The binder covers a mostly helical surface, edged by loop residues, on the DNA/RNA-binding protein Alba-like domain-containing protein from Aeropyrum. All structures and binding effects described here are computed estimates, and none has been checked by experiment.

The target sequence is: MPQRGFIRVKDGVNPEDLAITLVVECKERGRVRLRAVGSEVCTLFESLRIAQETLGRQLKIQILDIKPNFSGPTRETEIVVEASLDE

The binder, a 118-residue nanobody, starts as: EVQLVESGGGLVQAGGSLRLSCAASGSTIENAYLRWYRQAPGKQRELVASINSLDTTDYVDSVKGRFTISRDNAENTLYLQMNSLKPEDTAVYYCWDIRLRGRLTEYWGQGTQVTVSS

Co-folded model of the target and the binder:
Amino acid sequence: MPQRGFIRVKDGVNPEDLAITLVVECKERGRVRLRAVGSEVCTLFESLRIAQETLGRQLKIQILDIKPNFSGPTRETEIVVEASLDE
Amino acid sequence: EVQLVESGGGLVQAGGSLRLSCAASGSTIENAYLRWYRQAPGKQRELVASINSLDTTDYVDSVKGRFTISRDNAENTLYLQMNSLKPEDTAVYYCWDIRLRGRLTEYWGQGTQVTVSS
Repeated sequence: MPQRGFIRVKDGVNPEDLAITLVVECKERGRVRLRAVGSEVCTLFESLRIAQETLGRQLKIQILDIKPNFSGPTRETEIVVEASLDE
Repeated sequence: EVQLVESGGGLVQAGGSLRLSCAASGSTIENAYLRWYRQAPGKQRELVASINSLDTTDYVDSVKGRFTISRDNAENTLYLQMNSLKPEDTAVYYCWDIRLRGRLTEYWGQGTQVTVSS
């Protein structure tokens, strides 16, 4: 599978469903990069926990960027996260 | 129990179009990680297209621009729209689903034959 850019976490996604995507992407591509805003951030990290439990191993988790939104209508912070299987 | 039933295969001339359907039961396909695979006689099963829980789609290079994967949550059905078909697309096409049911579990459909004549 070709390398993938950032995947946007959708509002309302079930953490178990997102965890499946994290597991499959990590197993097949070595890593996955995700973008989350506001309440999606909680969902993203719950999904990472479930993905680690499912894999039976730790994922390397890096926060690549944090973008506060002081000028937008919602004023929600965006984060960009990479999860990978590499040591 | 998740069950997947493919339909829509058949014989078509090169340059033609087909739409494959994969009807799911036993679970909703909304936000599911779904794929189409194909297997030509004497060859290994290969990935054709995928749609993940975030609706991100991917395609093998040989079908990019010709095939489109999509899902209809109301009908609980996965689709593969195949345009500009070539004889090389001749294969049995399978839908694939993966769930977390205590552990990762893969589900496969029975397959539907697509034959593209020159």

Numbering runs sequentially along each chain, not by an antibody scheme. Each variant is built on and compared with the current lead, the best design so far.

What happens when L100I changes the branching of a side chain in the binder's CDR3? Predicted affinity stays about the same, and the starting design remains the current lead. Both side chains rest against target I20 and T54. Isoleucine also reaches target A19, and binder L104 picks up target K27, without evident benefit.

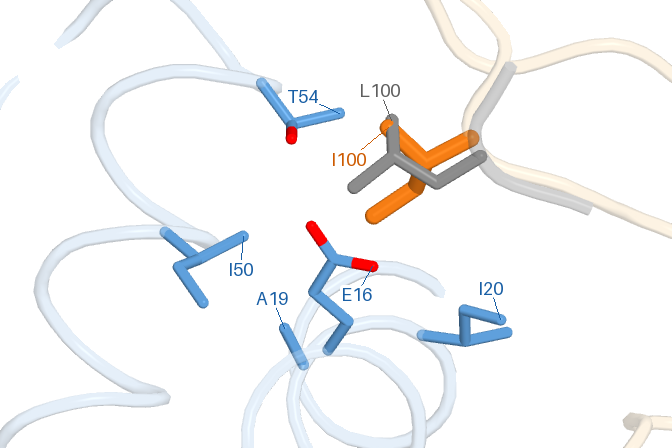
L100I is shown near target A19, I20 and T54, with the old side chain gray, the new one orange and target residues blue. Here and below, any dashes link polar atoms that lie close in one sampled model; the discussion ignores those that don't recur across predictions.

How does L54A, in CDR2, affect the complex? Predicted stability is essentially unchanged, so leucine stays. It lies against target I7, V13 and L18, whereas alanine only grazes I7, R8 and K10. New contacts from binder N31 to target V13 and from binder D55 to target K10 may compensate.

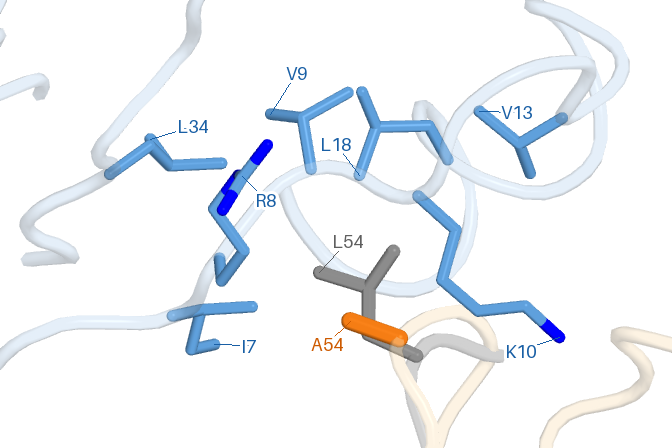
L54A is shown among target I7, R8, K10, V13 and L18.

What follows from combining N52S and S53Y in CDR2 with I98W in CDR3? Predicted affinity decreases sharply, and the variant is dropped. In the current lead, N52 touches target T21, S53 hydrogen-bonds to T21 and the backbone of target D17, and I98 meets target V24. The variant cannot be placed reliably. Two large rings may crowd the helix, but no single substitution can be blamed.

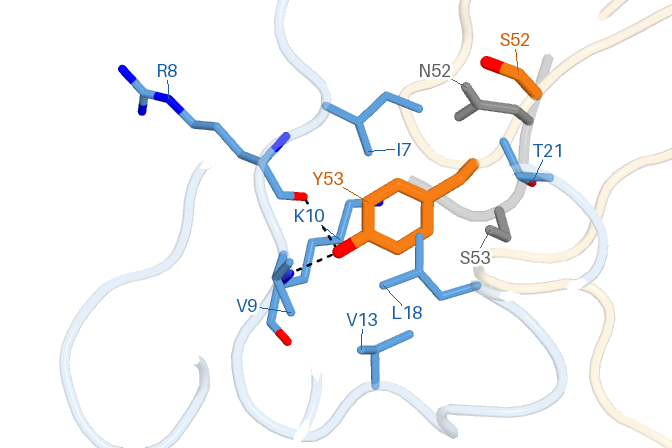
S53Y and N52S are shown near target V13, L18 and T21.

Does T56Q in CDR2 make a difference? It leaves predicted affinity about level and is not kept. Threonine leans on target R4, while the longer glutamine meets target I7, apparently an even trade along the same loop.

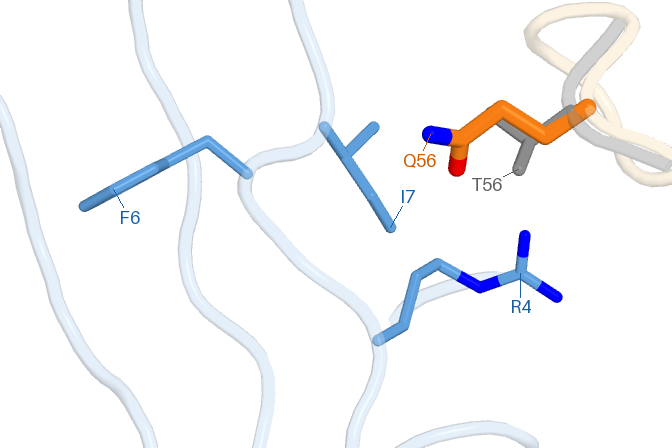
T56Q is shown beside target R4, F6 and I7.

What about T56N, with a shorter amide? This substitution is predicted to stabilize the complex, and the variant becomes the current lead. Asparagine also trades target R4 for I7, and binder L54 gains contact with target K10. Since glutamine reaches I7 too, that contact alone cannot explain the gain; the shorter side chain may let CDR2 settle differently.

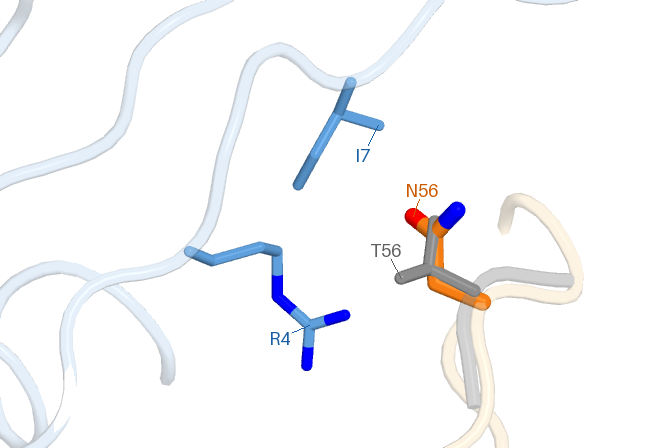
T56N is shown beside target R4 and I7.

How does the neighboring substitution D55G fare? Predicted affinity decreases, so aspartate stays. Its salt bridge to target K10 disappears, and glycine makes no lasting contact. Binder L54 also loses target K10, and binder N56 loses target I7, suggesting that the missing charge or added flexibility loosens this part of CDR2.

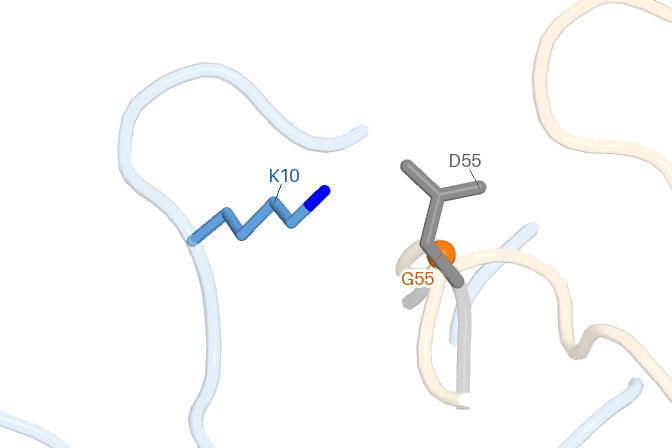
D55G is shown with target K10.

What do R35E in CDR1, N52E in CDR2 and I98F in CDR3 do together? They are predicted to destabilize the complex severely and are discarded. The original residues form a salt bridge with target E28 and touch target T21 and V24, respectively; the variant has no dependable bound arrangement. Repulsion between binder E35 and target E28 is plausible, though the effects cannot be separated here.

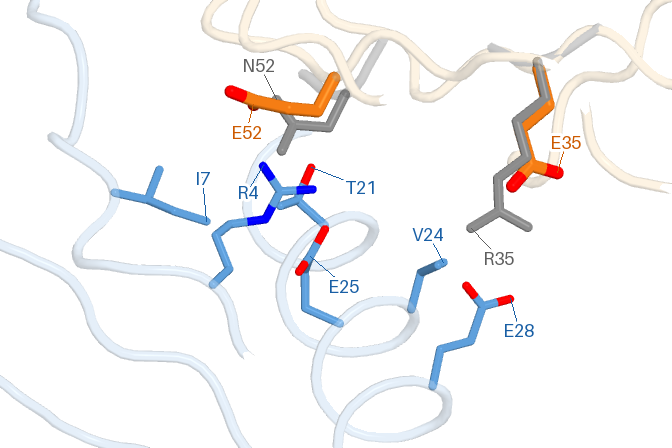
N52E and R35E are laid onto the earlier design's pose, near target R4, T21, E25 and E28.

What is the effect of E30M in CDR1 with L54P and D55E in CDR2? Predicted affinity decreases greatly, and the current lead stands. Binder E30 only brushes target D17, and methionine finds no steady partner. Proline keeps target I7 and K10, adding a backbone hydrogen bond to K10, but gives up V9, V13 and L18. Glutamate at 55 loses the K10 salt bridge despite its unchanged charge. Binder S53 also loses hydrogen bonds to target D17 and T21, so the combination may distort CDR2.

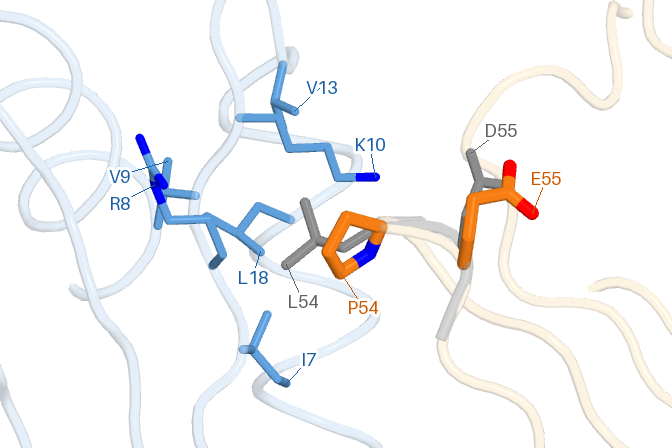
L54P and D55E are shown with target I7, V9, K10, V13 and L18.

How does the complex respond to Y33I in CDR1? The substitution is predicted to destabilize it strongly, so tyrosine stays. Its ring lies across target I20, T21 and V24, and it hydrogen-bonds to target E25. With isoleucine the binder's placement becomes uncertain, probably because the shorter, nonpolar side chain supplies neither the broad face nor the hydroxyl.

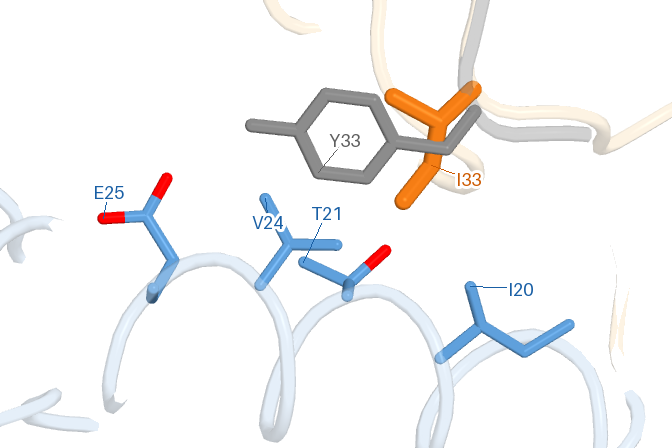
Y33I is shown against target I20, T21, V24 and E25.

What results from N31E in CDR1 plus N52V and D58Q in CDR2? Predicted affinity decreases, and none is kept. Glutamate turns a hydrogen bond with target K10 into a salt bridge, and valine reaches target R4 and I7 as well as T21. Glutamine, however, replaces salt bridges to target R4 and R29 with hydrogen bonds to R29 and the target P2 backbone. Binder S53 also loses its hold on target D17 and its backbone bond to T21. These losses may outweigh the gains, including removal of a negative charge near target E25.

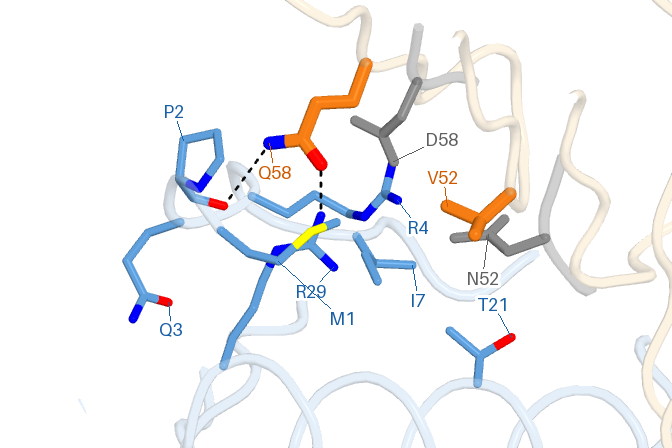
D58Q and N52V are shown with target P2, R4, I7, T21 and R29.

What does A32K do in CDR1? Predicted affinity increases, making this variant the current lead. Alanine has no persistent target contact, whereas lysine lies against target D17 and forms a salt bridge with it. The new charge pair appears to outweigh the lost contact between binder L100 and target I20.

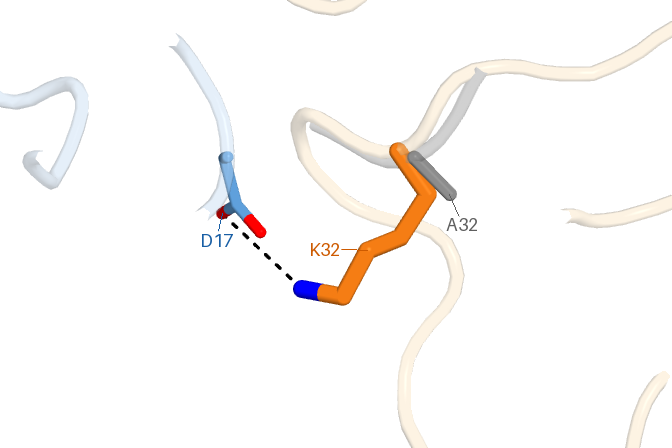
A32K is shown with target D17.

How do N52E and S53A in CDR2 fare alongside L104V in CDR3? Together they are predicted to stabilize the complex, and all three enter the current lead. Glutamate adds a hydrogen bond to target T21, which asparagine only touches. Alanine gives up serine's side-chain hydrogen bonds but keeps contact with target D17 and a backbone bond to T21. Valine only skims target T54, where leucine rests. Binder L100 regains target I20, while other contacts lapse, including the salt bridge from binder D58 to target R4. This variant alone cannot assign the credit.

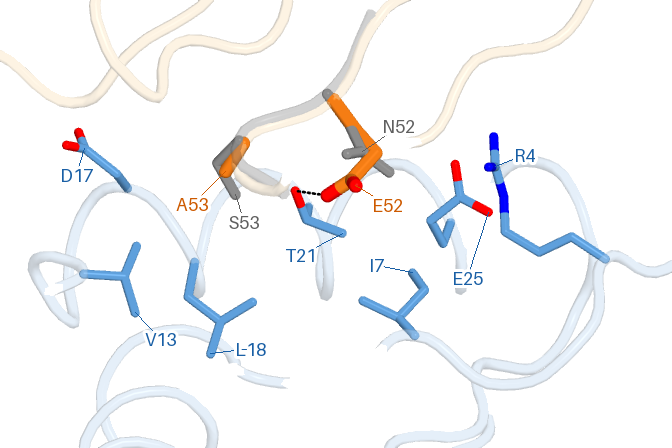
S53A and N52E are shown near target R4, D17, L18 and T21.

What happens with R35N, a neutral replacement in CDR1? Predicted affinity decreases steeply, and arginine is retained. Asparagine cannot form its salt bridge to target E28, and no trustworthy binding geometry emerges. Together with the earlier variant containing R35E, this suggests that the site needs a long, positive side chain.

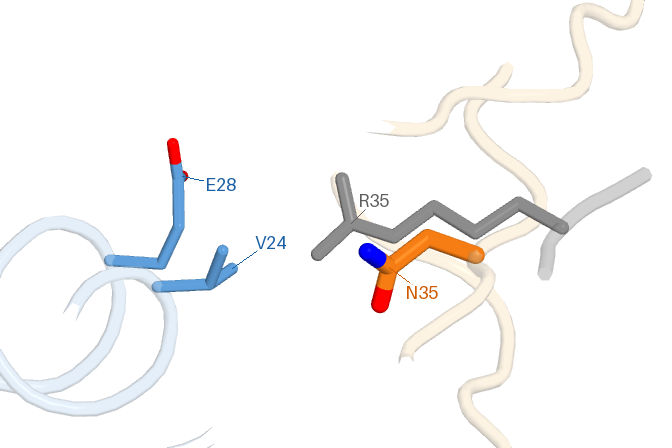
R35N is shown near target V24 and E28.

What does the reversal E52N do on its own? It is predicted to destabilize the complex, so glutamate stays. The hydrogen bond to target T21 goes, as does a backbone bond from binder L54 to target K10. Binder L54, N56 and D58 recover contacts with target V9, I7 and R4, respectively, but these do not compensate. Glutamate therefore contributes in its own right here, plausibly through those hydrogen bonds.

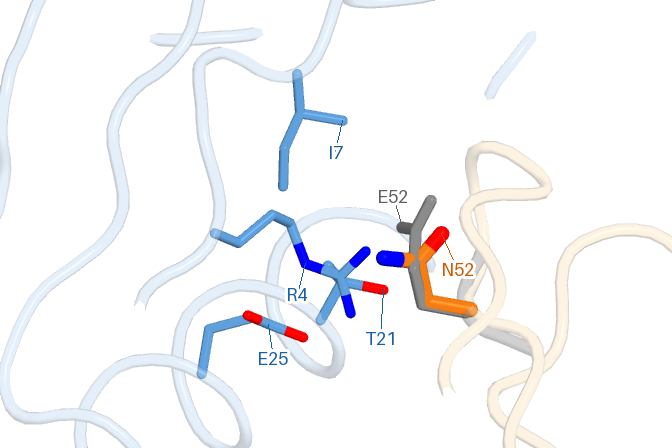
E52N is shown with target R4, I7, T21 and E25.

How does D58Y in CDR2 compare? It brings a large decrease in predicted affinity and is set aside. Aspartate forms a salt bridge with target R29, which tyrosine hardly reaches, and binder Y33 loses contact with target I20. Both the lost charge and the added bulk may matter.

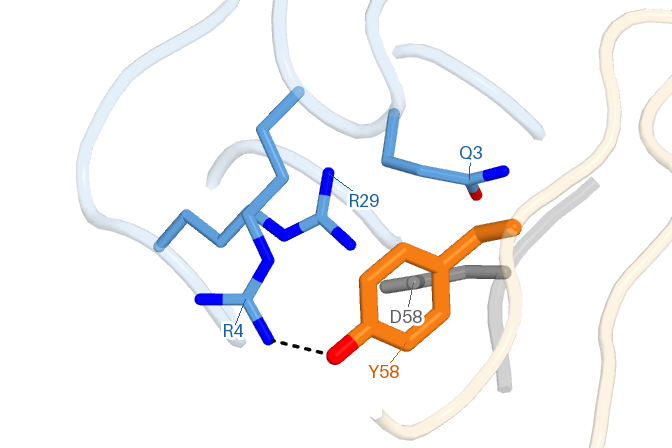
D58Y is shown near target Q3, R4 and R29.

What comes of placing a ring in CDR3 with L100Y? Predicted affinity is little changed, and leucine remains. Tyrosine preserves the contacts with target E16 and I20 and adds I50, while binder I98 shifts from target V24 to I20. As with isoleucine, touching more of this patch brings no clear advantage.

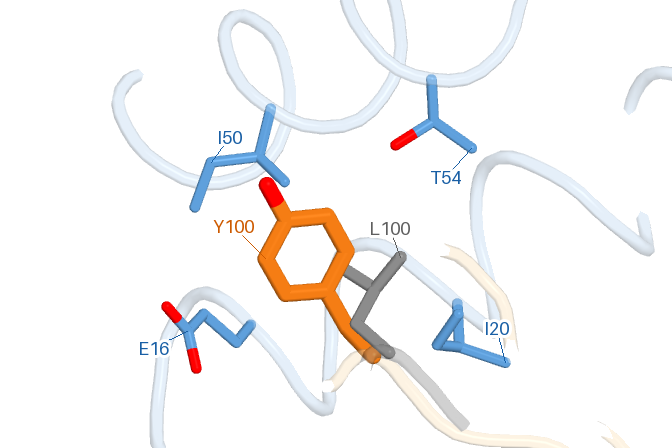
L100Y is shown among target E16, I20, I50 and T54.

What does the charge swap K32D do in CDR1? It is predicted to destabilize the complex greatly, so lysine is kept. The salt-bridge partner of target D17 becomes a like charge, and the binder no longer has a well-defined placement. Repulsion is a reasonable inference, consistent with lysine's advantage over alanine.

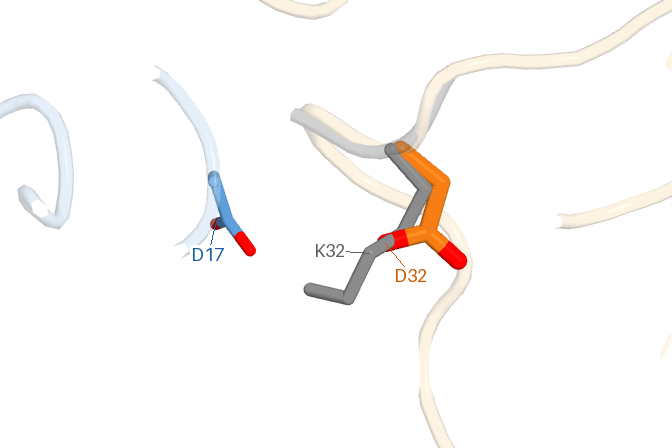
K32D is shown with target D17.

How does L54W fare in CDR2? Predicted affinity decreases markedly, and leucine stays. Tryptophan touches the same target residues, I7, K10, V13 and L18, but loses the backbone hydrogen bond to K10. Binder E52 gains a salt bridge to target R4 while losing its hydrogen bond to T21, and binder N31 and Y33 lose contact with target D17 and T21, respectively. Since alanine is tolerated earlier, excess bulk displacing neighbors is a likely cause.

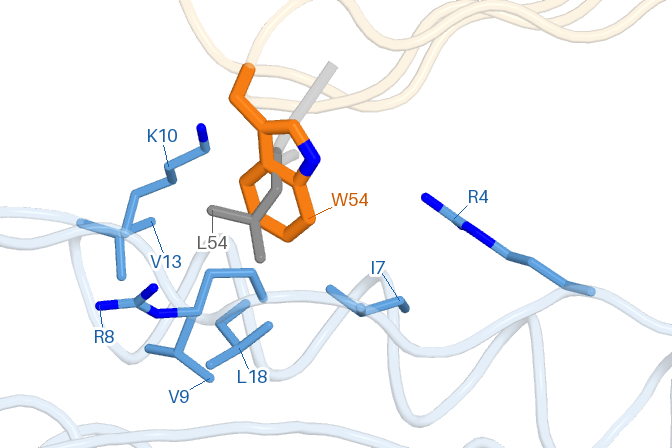
L54W is shown among target R4, I7, K10, V13 and L18.

The best design overall carries A32K, N52E, S53A, T56N and L104V. Its predicted affinity is far higher than that of the start, and its interface is modeled with confidence.

Its sequence is: EVQLVESGGGLVQAGGSLRLSCAASGSTIENKYLRWYRQAPGKQRELVASIEALDNTDYVDSVKGRFTISRDNAENTLYLQMNSLKPEDTAVYYCWDIRLRGRVTEYWGQGTQVTVSS

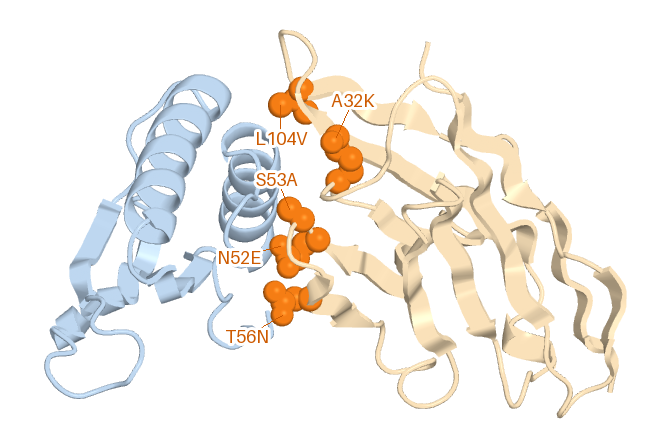
The whole final complex is shown with the target pale blue, the binder pale orange and side chains that differ from the start as orange spheres.

The predictions favor a binder that matches the charges along this target's helix: positive K32 and R35 facing target D17 and E28, and negative D58 facing target R29. Between them, they favor aromatic Y33 covering target I20, T21 and V24 while bonding to E25, and E52 accepting a hydrogen bond from T21. Elsewhere in CDR2, the preferred pattern is a small residue at 53, a modest nonpolar one at 54, aspartate at 55 and asparagine at 56, although 53 is never varied alone and the last two are not among the final design's main contacts. Binder I98 and L100 supply nonpolar contact, with 100 tolerating isoleucine or tyrosine.

The predictions argue against removing or reversing the paired charges, replacing the ring at binder position 33 with isoleucine, or placing tryptophan at 54 or glycine at 55. Extra contacts alone do not reliably raise predicted affinity, especially when they come at the cost of existing salt bridges or hydrogen bonds.